The target was a tail assembly chaperone.

Target sequence: MRGQINLSLSDGKVIPLRFCTWSLKRFCKLQGIGPTQIGDALSGEDALDAIINLVRSAAEYPFYKEGKMPDFKEVDVCDWIDDMGGISSDKFKDIMAALSDSMNSGIEQPQTTSTEDGEVKKN

Starting nanobody (VHH), numbered sequentially along the chain: QVQLQESGGGLVQAGGSLRLSCAAAGRTRGVAFMGWFRQAPGKEREFVGTMLLSLGVTYYADSVKGRFIISRDNAKNTVYLQMNSLKPEDTAVYYCAAASVLLDTERDALYWGQGTQVTVSS

In silico complex, binder last:
Amino acid sequence: MRGQINLSLSDGKVIPLRFCTWSLKRFCKLQGIGPTQIGDALSGEDALDAIINLVRSAAEYPFYKEGKMPDFKEVDVCDWIDDMGGISSDKFKDIMAALSDSMNSGIEQPQTTSTEDGEVKKN
Amino acid sequence: QVQLQESGGGLVQAGGSLRLSCAAAGRTRGVAFMGWFRQAPGKEREFVGTMLLSLGVTYYADSVKGRFIISRDNAKNTVYLQMNSLKPEDTAVYYCAAASVLLDTERDALYWGQGTQVTVSS
Repeated sequence: MRGQINLSLSDGKVIPLRFCTWSLKRFCKLQGIGPTQIGDALSGEDALDAIINLVRSAAEYPFYKEGKMPDFKEVDVCDWIDDMGGISSDKFKDIMAALSDSMNSGIEQPQTTSTEDGEVKKN
Repeated sequence: QVQLQESGGGLVQAGGSLRLSCAAAGRTRGVAFMGWFRQAPGKEREFVGTMLLSLGVTYYADSVKGRFIISRDNAKNTVYLQMNSLKPEDTAVYYCAAASVLLDTERDALYWGQGTQVTVSS
């Protein structure tokens, strides 16, 4: 499922994450930004906050879809990130890949043609 | 619009080292990741590694972990690829790329460089 990934914690708990229109909207609200500013947030002073809020918003989605309040706090999200080995871990990279995939789903997959070789001296 | 320019490619013997550079120019606001892909003759372009520029966090393809190191100039929009313990299998055109979210597949990239040839001889 696009934008869907489960975060498996060391104690066996599984946190479903869904990157979708709702969670992106929620993230923007938590971060105080517009939807065209996600790259700005990740490239700026508040990049760590942005990362935490991306995970948080994706984890909140299943609760809000069922009309429930999330049963976790921001500090719990930080603990999940630490449990997987921090933001430098391959596990965390997979979460970011799910986000990127959900945002890039319309891009044509056949990049097997030599696309960049035709741009000689065109800068 | 962002322009990326690679440099540092060349011919090196197996076991040797090379350092590639990628300079970014133009409107780099919102570029959160810069990284490297490579394409060997007759093969698809493959991910090598990427860096989240704001935090210095790096991710690598399994085939290069422990041998390649991505770094950046603190004051500049330049990323480097230090390639150590080079093998003939590392022979490829190396491309710099940039993205706003994660950069680990070709579809993630918003901008590409023109590529620089690395040839590792046995």

All structures and changes in binding described here were computed, and none was checked by experiment.

## Step 1: CDR3

With Val101Ile and Asp108Thr, the predicted interaction benefited, and the variant became the incumbent. Binder Ile101 kept valine's contacts with target Ser100 and Met103 but left Leu99. Binder Thr108 only grazed target Ser100 and Asn104, where aspartate had made hydrogen bonds. Elsewhere, the binder's Leu102 backbone gained a hydrogen bond to target Ser100, and binder Asp62 no longer sat beside the like-charged target Asp90. These indirect changes may have outweighed the losses.

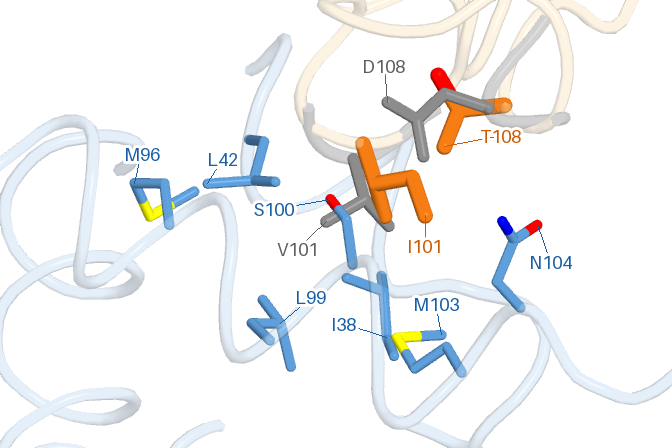
Val101Ile and Asp108Thr near target Ser100, Met103 and Asn104, with old side chains gray, new ones orange and target residues blue. Only one of the repeated predictions is pictured each time, with dashes for its possible hydrogen bonds; a bond that most other predictions lack is treated as absent in the text.

## Step 2: CDR1 and CDR2

For Ala32Asp with Val57Thr, predicted binding was sharply down, and the incumbent stayed. The variant could not be placed reliably. Binder Ala32 had rested against target Leu42 and Ser43, and binder Val57 against target Ile87 and Ser88. Burying a carboxylate beside a leucine is costly, which makes the aspartate a plausible culprit.

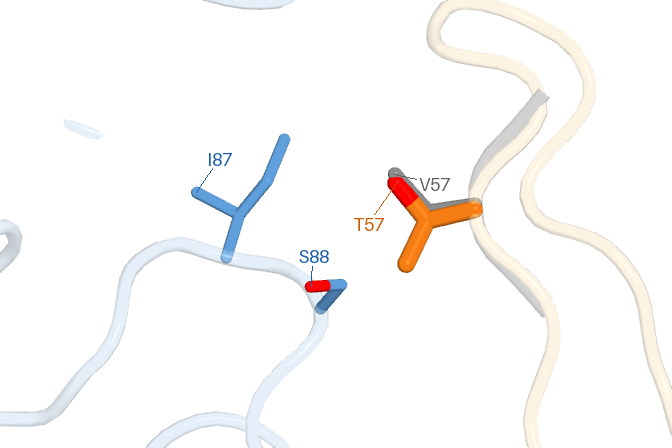
Val57Thr beside target Ile87 and Ser88, with the variant laid onto the earlier design's pose.

## Step 3: CDR2 and position 102

When Leu52Phe, Ser54Gln, Val57Thr and Leu102Phe were introduced, the modelled complex was tighter, and all four were carried forward. Binder Phe52 settled against target Leu42, Ala47 and Ile51, a nonpolar patch that leucine had hardly reached. The longer Gln54 hydrogen-bonded to the target backbone at Gly44 instead of Leu42, while binder Thr57 kept valine's partners. In CDR3, Phe102 added target Lys93 to the existing Met96 and Ala97 contacts.

As the pose shifted, the binder's backbone gained a hydrogen bond from Tyr60 to target Lys93 and lost one from Gly30 to target Asp40, and binder Arg107 came near target Arg2. Fuller packing probably explained the gain, though no single replacement could be credited.

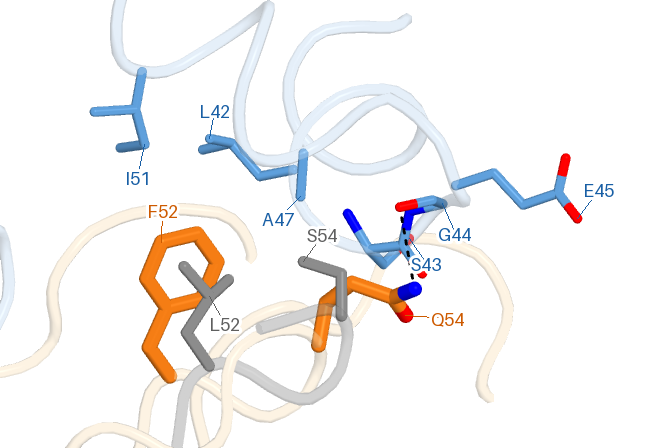
Ser54Gln and Leu52Phe with target Leu42, Gly44, Ala47 and Ile51.

## Step 4: Positions 31 and 53

The computed outcome of Val31Ile with Leu53Pro was essentially no change, so neither was kept. In CDR1, either side chain at 31 just brushed target Ser43, and CDR2 position 53 had no lasting partner. A shift in pose restored the bond from binder Gly30 to target Asp40 but separated binder Phe52 from target Ala47, perhaps an even trade.

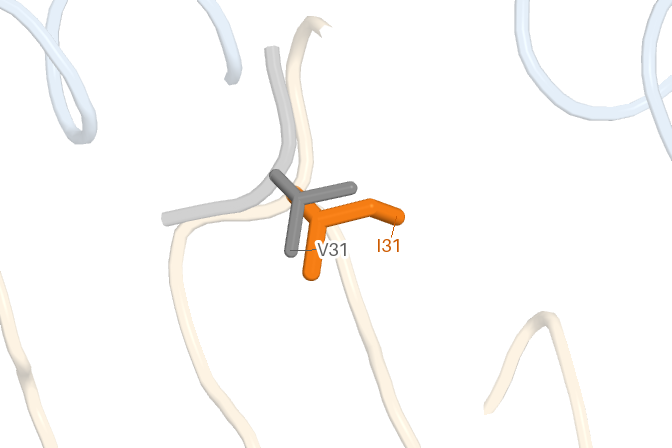
Val31Ile, with no target residue close enough to draw.

## Step 5: CDR1 and CDR3

With Gly30Arg, Val31Ala, Phe102Leu and Arg107Val, the predicted interaction suffered badly, and the incumbent stood. Binder Arg30 formed a salt bridge with target Asp40, but binder Arg29 lost its own. Binder Leu102 gave up the contact with target Lys93 and the backbone bond to target Ser100. Binder Val107 scarcely reached target Asn104, and Ala31 stayed peripheral. CDR2 packing loosened too, so the damage seemed to be spread across all three loops.

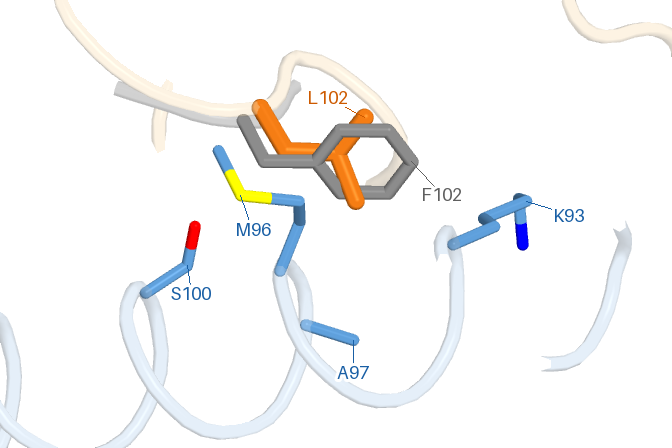
Phe102Leu with target Lys93, Met96, Ala97 and Ser100.

## Step 6: Position 29 and CDR3

For Arg29Lys, Ser100Leu, Thr108Leu and Leu110Ser, predicted binding was down, and the set was dropped. Lysine preserved the salt bridge to target Asp40, and binder positions 100 and 110 still offered little contact. Binder Leu108 lay against target Ser100 but could not make the hydrogen bond to target Asn104 that Thr108 had by then acquired. That loss, along with reduced packing by binder Tyr59, Ile101 and Phe102, may have accounted for the decline.

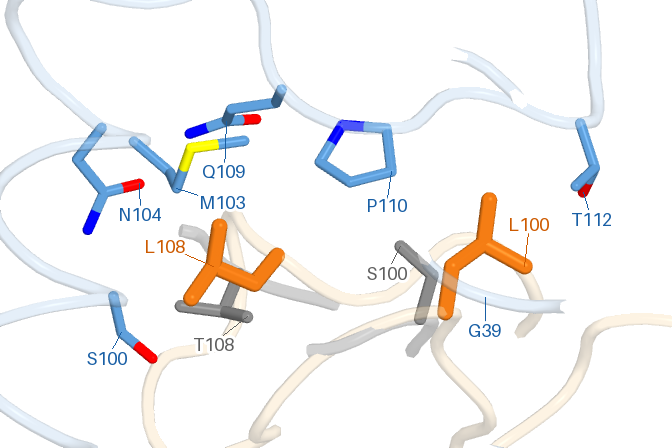
Thr108Leu and Ser100Leu with target Gly39, Ser100, Met103 and Asn104.

## Step 7: Position 59 and CDR3

When Tyr59Asn, Phe102Glu, Asp104Leu and Leu110Ala were introduced, the modelled complex was far weaker, and none was retained. No dependable pose emerged. In the incumbent, Asp104 and Leu110 were marginal, but CDR2's Tyr59 hydrogen-bonded to the target's Ile87 backbone and leaned on Ser88 and Lys93. Exchanging both that ring and binder Phe102 for smaller polar or charged groups probably stripped away important packing.

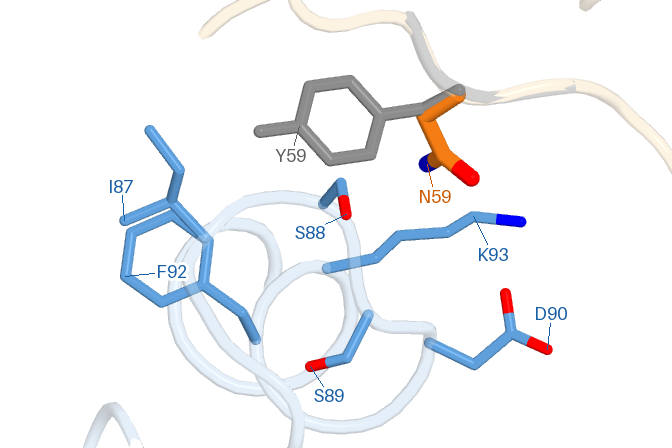
Tyr59Asn, superposed on the earlier design's pose, with target Ile87, Ser88, Phe92 and Lys93.

## Step 8: Position 31 and CDR3

The predicted outcome of Val31Ala, Ser100Asp, Phe102Tyr and Arg107Gln was a large loss, leaving the incumbent in place. The new contacts were too uncertain to read. A hydroxyl on binder residue 102 might have fitted poorly beside target Met96 and Ala97, as might a charge on binder residue 100 near target Gly39 and Leu42, but neither was tested alone.

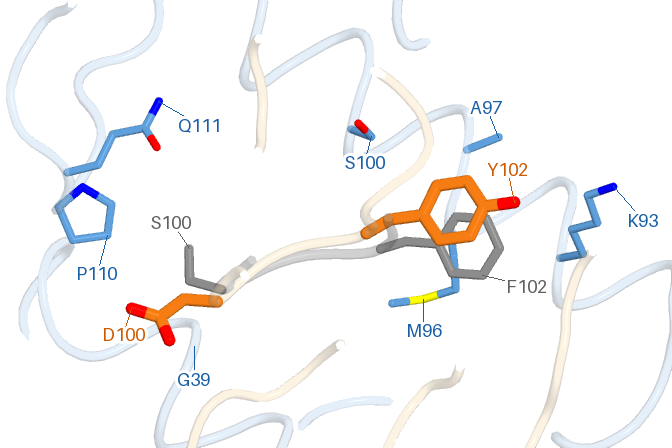
Phe102Tyr and Ser100Asp with target Gly39, Lys93, Met96 and Ala97.

## Step 9: CDR2 and CDR3

With Tyr59Asp, Ala99Thr, Arg107His and Leu110Ala, the computed interaction suffered heavily, and the variant was set aside. It had no trustworthy placement. Binder Ala99 and Leu110 had made little or no contact, whereas Arg107 had lain against target Asn104. As in step 7, removing the tyrosine was a reasonable suspect, since aspartate has neither its reach nor its flat packing surface.

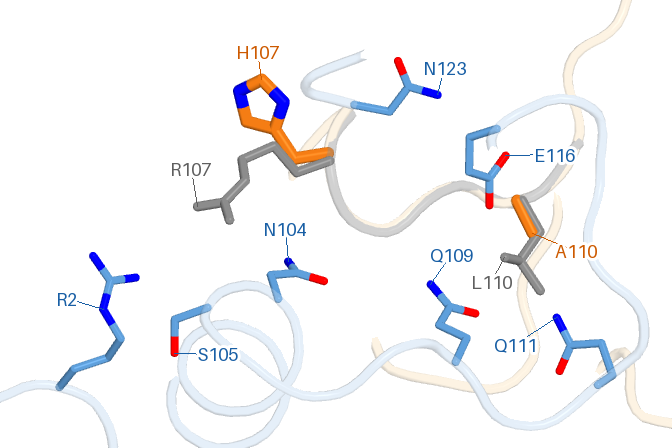
Arg107His and Leu110Ala, overlaid on the earlier design's pose, with target Arg2, Asn104, Gln109 and Gln111.

## Step 10: Positions 53 and 105

For Leu53Pro with Thr105Ser, predicted binding was flat, and the incumbent remained. Binder Pro53 again found no steady partner, and CDR3's Ser105 lost threonine's faint touch on target Asn104. The exchange of contacts seen in step 4 recurred, and binder Leu55 also reached target Leu48, without evident benefit.

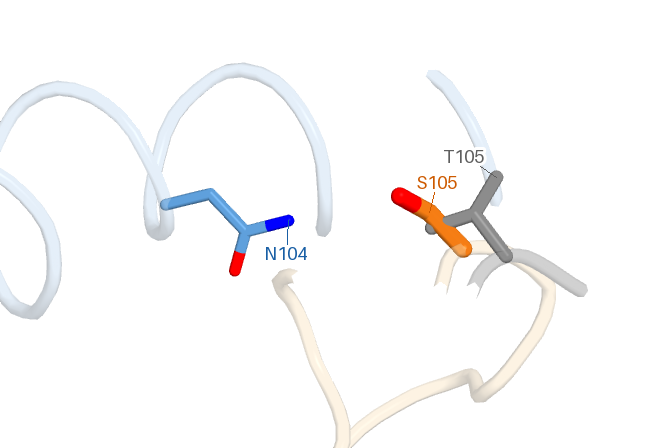
Thr105Ser beside target Asn104.

## Step 11: CDR1 and CDR3

When Arg29Tyr, Ala32Trp, Ser100Thr and Arg107Lys were introduced, the modelled complex was much weaker, and all were discarded. Its geometry was unresolved. The CDR3 replacements were conservative, but tyrosine could not reproduce the salt bridge to target Asp40. Tryptophan was also probably too bulky for the space alanine had occupied against target Leu42 and Ser43.

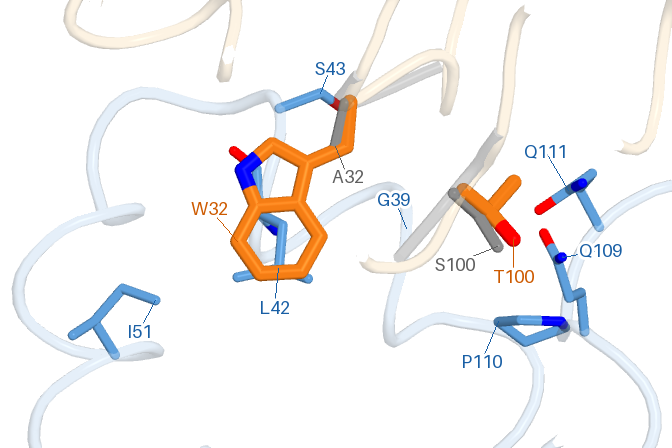
Ala32Trp and Ser100Thr, laid onto the earlier design's pose, with target Gly39, Leu42, Ser43 and Ile51.

## Step 12: All three loops

Arg29Lys, Phe52Leu, Arg107Lys and Thr108Tyr brought a loss in predicted engagement and were not kept. CDR3 actually gained contacts: Lys107 formed a salt bridge with target Asp101, and binder Tyr108 hydrogen-bonded to that residue's backbone in place of threonine's bond to target Asn104. However, binder Lys29 touched target Asp40 without a salt bridge this time, and binder Leu52 fell back from the patch around target Leu42 and Ile51. The losses apparently counted for more.

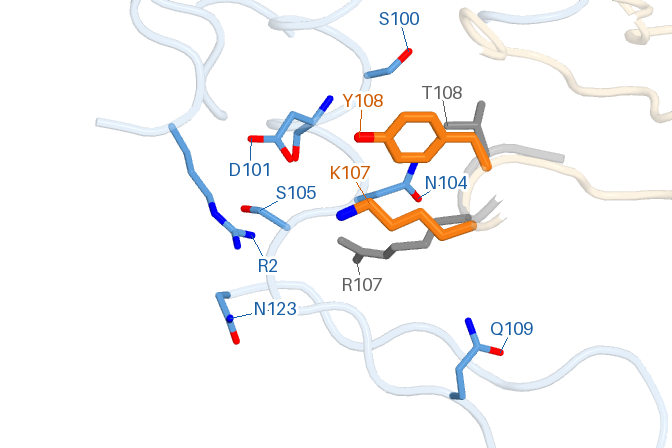
Arg107Lys and Thr108Tyr with target Arg2, Ser100, Asp101 and Asn104.

## Step 13: Position 30 and CDR3

With Gly30Leu, Ser100Arg, Phe102Gly and Leu110Pro, the predicted interaction suffered severely, and the incumbent held. No convincing arrangement of the complex was found. Glycine removed the ring that had covered target Lys93, Met96 and Ala97, a likely cost. The other three binder positions had only skimmed the target, though added bulk or a proline could have distorted their loops.

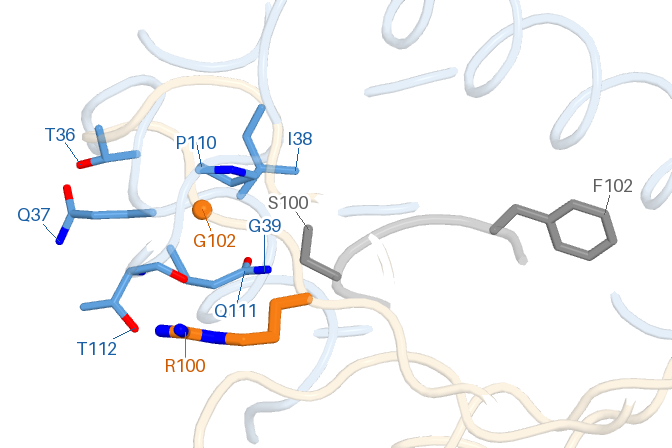
Phe102Gly and Ser100Arg, superposed on the earlier design's pose, with target Ile38, Gly39, Pro110 and Gln111.

## Step 14: Positions 54 and 101

For the reversions Gln54Ser and Ile101Val, predicted binding was down, so glutamine and isoleucine stayed. Binder Ser54 returned to the target's Leu42 backbone, abandoning Gly44 and Ala47. Binder Val101 held target Met103 but lost target Ser100. The larger side chains seemed to fill the interface better, although their separate contributions remained unknown.

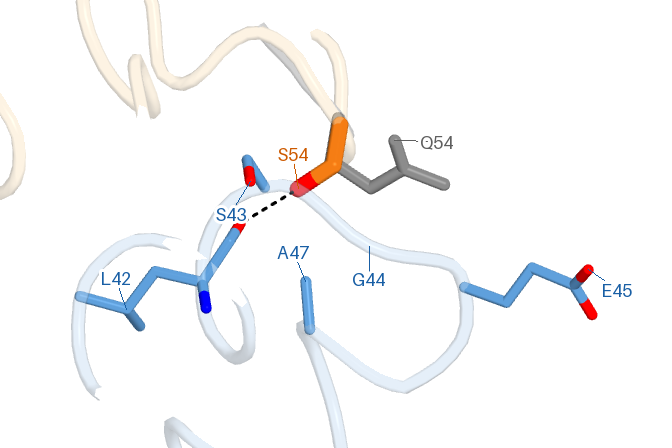
Gln54Ser with target Leu42, Ser43, Gly44 and Ala47.

## Step 15: Positions 100 and 107

When Ser100Ala and Arg107Ile were introduced, the modelled complex was about as tight as before, and the incumbent was retained. Binder Ala100, like serine, hardly met target Gly39 and Leu42. Binder Ile107 preserved the packing against target Asn104 while removing a positive charge near target Arg2. This suggested that neither the serine hydroxyl nor that repulsion mattered much.

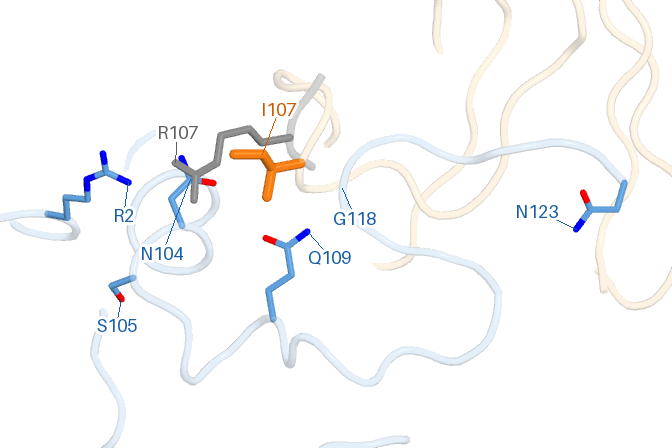
Arg107Ile with target Arg2, Asn104 and Ser105.

## Step 16: CDR3

The computed outcome of Ser100Met, Ile101Asn, Thr108Ser and Ala109Arg was a steep loss, and none went forward. The binder's position on the target was uncertain. Binder Ile101 had offered a hydrocarbon surface to target Met103, for which asparagine's amide was probably a poor substitute. Larger residues at the binder's lightly engaged positions 100 and 109 may also have crowded the loop.

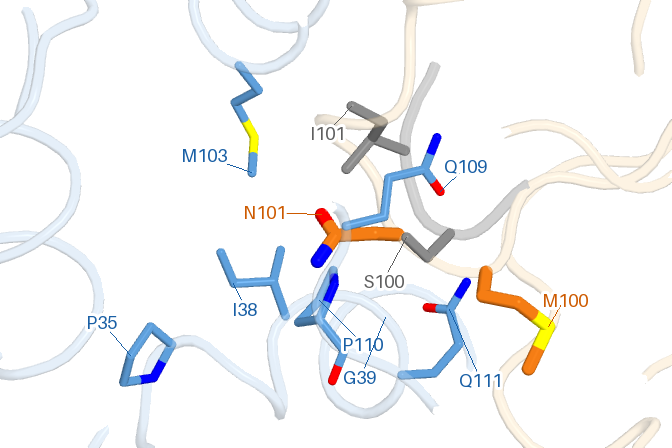
Ile101Asn and Ser100Met, overlaid on the earlier design's pose, with target Ile38, Gly39, Met103 and Gln109.

## Step 17: All three loops

With Val31Ile, Leu53Pro, Thr58Ala and Thr105Ser, the predicted interaction benefited, and this variant became the incumbent. Binder Ile31 merely brushed target Ser43, and the other three had no persistent partners. Binder Gly30 regained its backbone bond to target Asp40 while binder Phe52 left target Ala47, just as in the neutral steps 4 and 10. The contacts therefore did not explain the gain. Only Thr58Ala, in CDR2, was new, but its effect could not be separated from that of the combination.

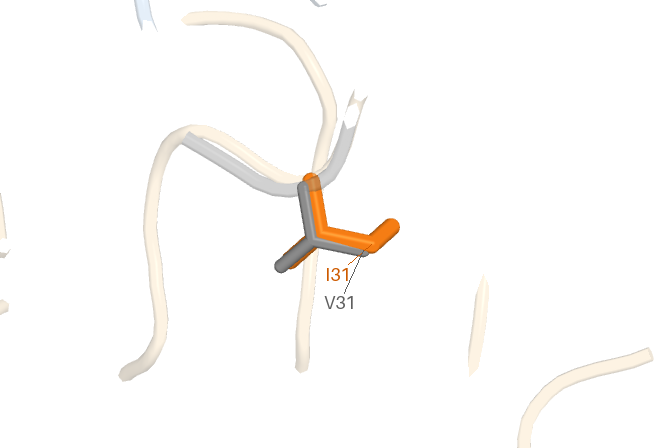
Val31Ile, with no target residue near enough to appear.

## Step 18: Positions 30, 55, 57 and 110

For Gly30Trp, Leu55Tyr, Thr57Leu and Leu110Asn, predicted binding was far down, and the incumbent was unchanged. The variant yielded no reliable pose. Binder Leu55 had fitted against target Ala47 and Ile87, and binder Thr57 against target Ile87 and Ser88, so larger side chains may have overfilled this region. Tryptophan could also have disturbed the CDR1 backbone where it bonded to target Asp40.

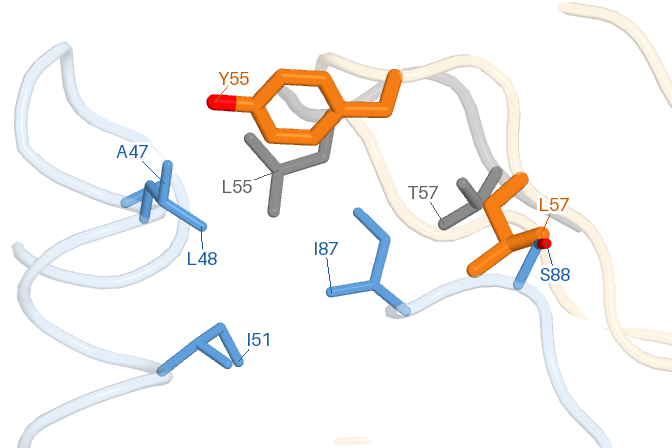
Leu55Tyr and Thr57Leu, laid onto the earlier design's pose, with target Ala47, Leu48, Ile87 and Ser88.

## The final design

The best design came from step 17 and combined the replacements of steps 1, 3 and 17. It was predicted to bind far better than the starting nanobody, with a confidently modelled interface.

Final sequence: QVQLQESGGGLVQAGGSLRLSCAAAGRTRGIAFMGWFRQAPGKEREFVGTMFPQLGTAYYADSVKGRFIISRDNAKNTVYLQMNSLKPEDTAVYYCAAASIFLDSERTALYWGQGTQVTVSS

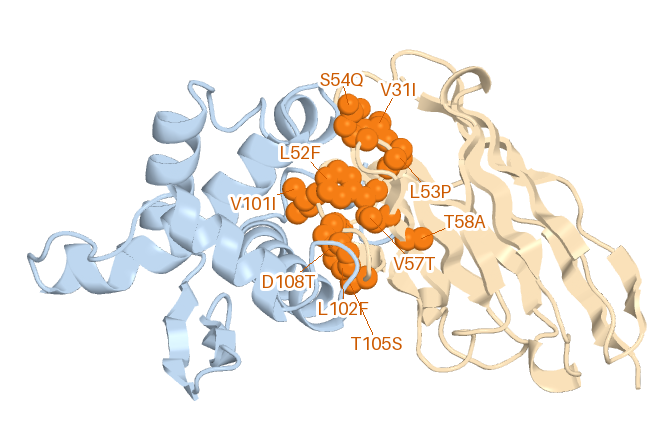
The whole final complex, with the target pale blue, the binder pale orange and side chains that differ from the start as orange spheres.

## What this target wanted

The predictions favored aromatic rings at three binder positions: Phe52 against target Leu42 and Ile51, Tyr59 against target Ile87, Ser88, Phe92 and Lys93, and Phe102 against target Lys93, Met96 and Ala97. Around these, they favored a small Ala32, moderately sized Leu55 and Thr57, and an aliphatic Ile101 facing target Met103.

The preferred polar contacts were salt bridges from binder Arg29 to target Asp40 and from framework Lys65 to target Asp90, with hydrogen bonds from binder Gln54 to the target's Gly44 backbone and from binder Thr108 to target Asn104. The binder's backbone contributed at Gly30, Tyr60 and Phe102, while its position 107 appeared not to need a charge.

Variants fared worse in the predictions when they lost one of the three rings, put charge or bulk at binder positions 30, 32 or 100, made 101 polar, or enlarged 55 and 57. Each of these changes came with others, so they are cautions inferred from combinations. New salt bridges did not rescue variants that also gave up established packing.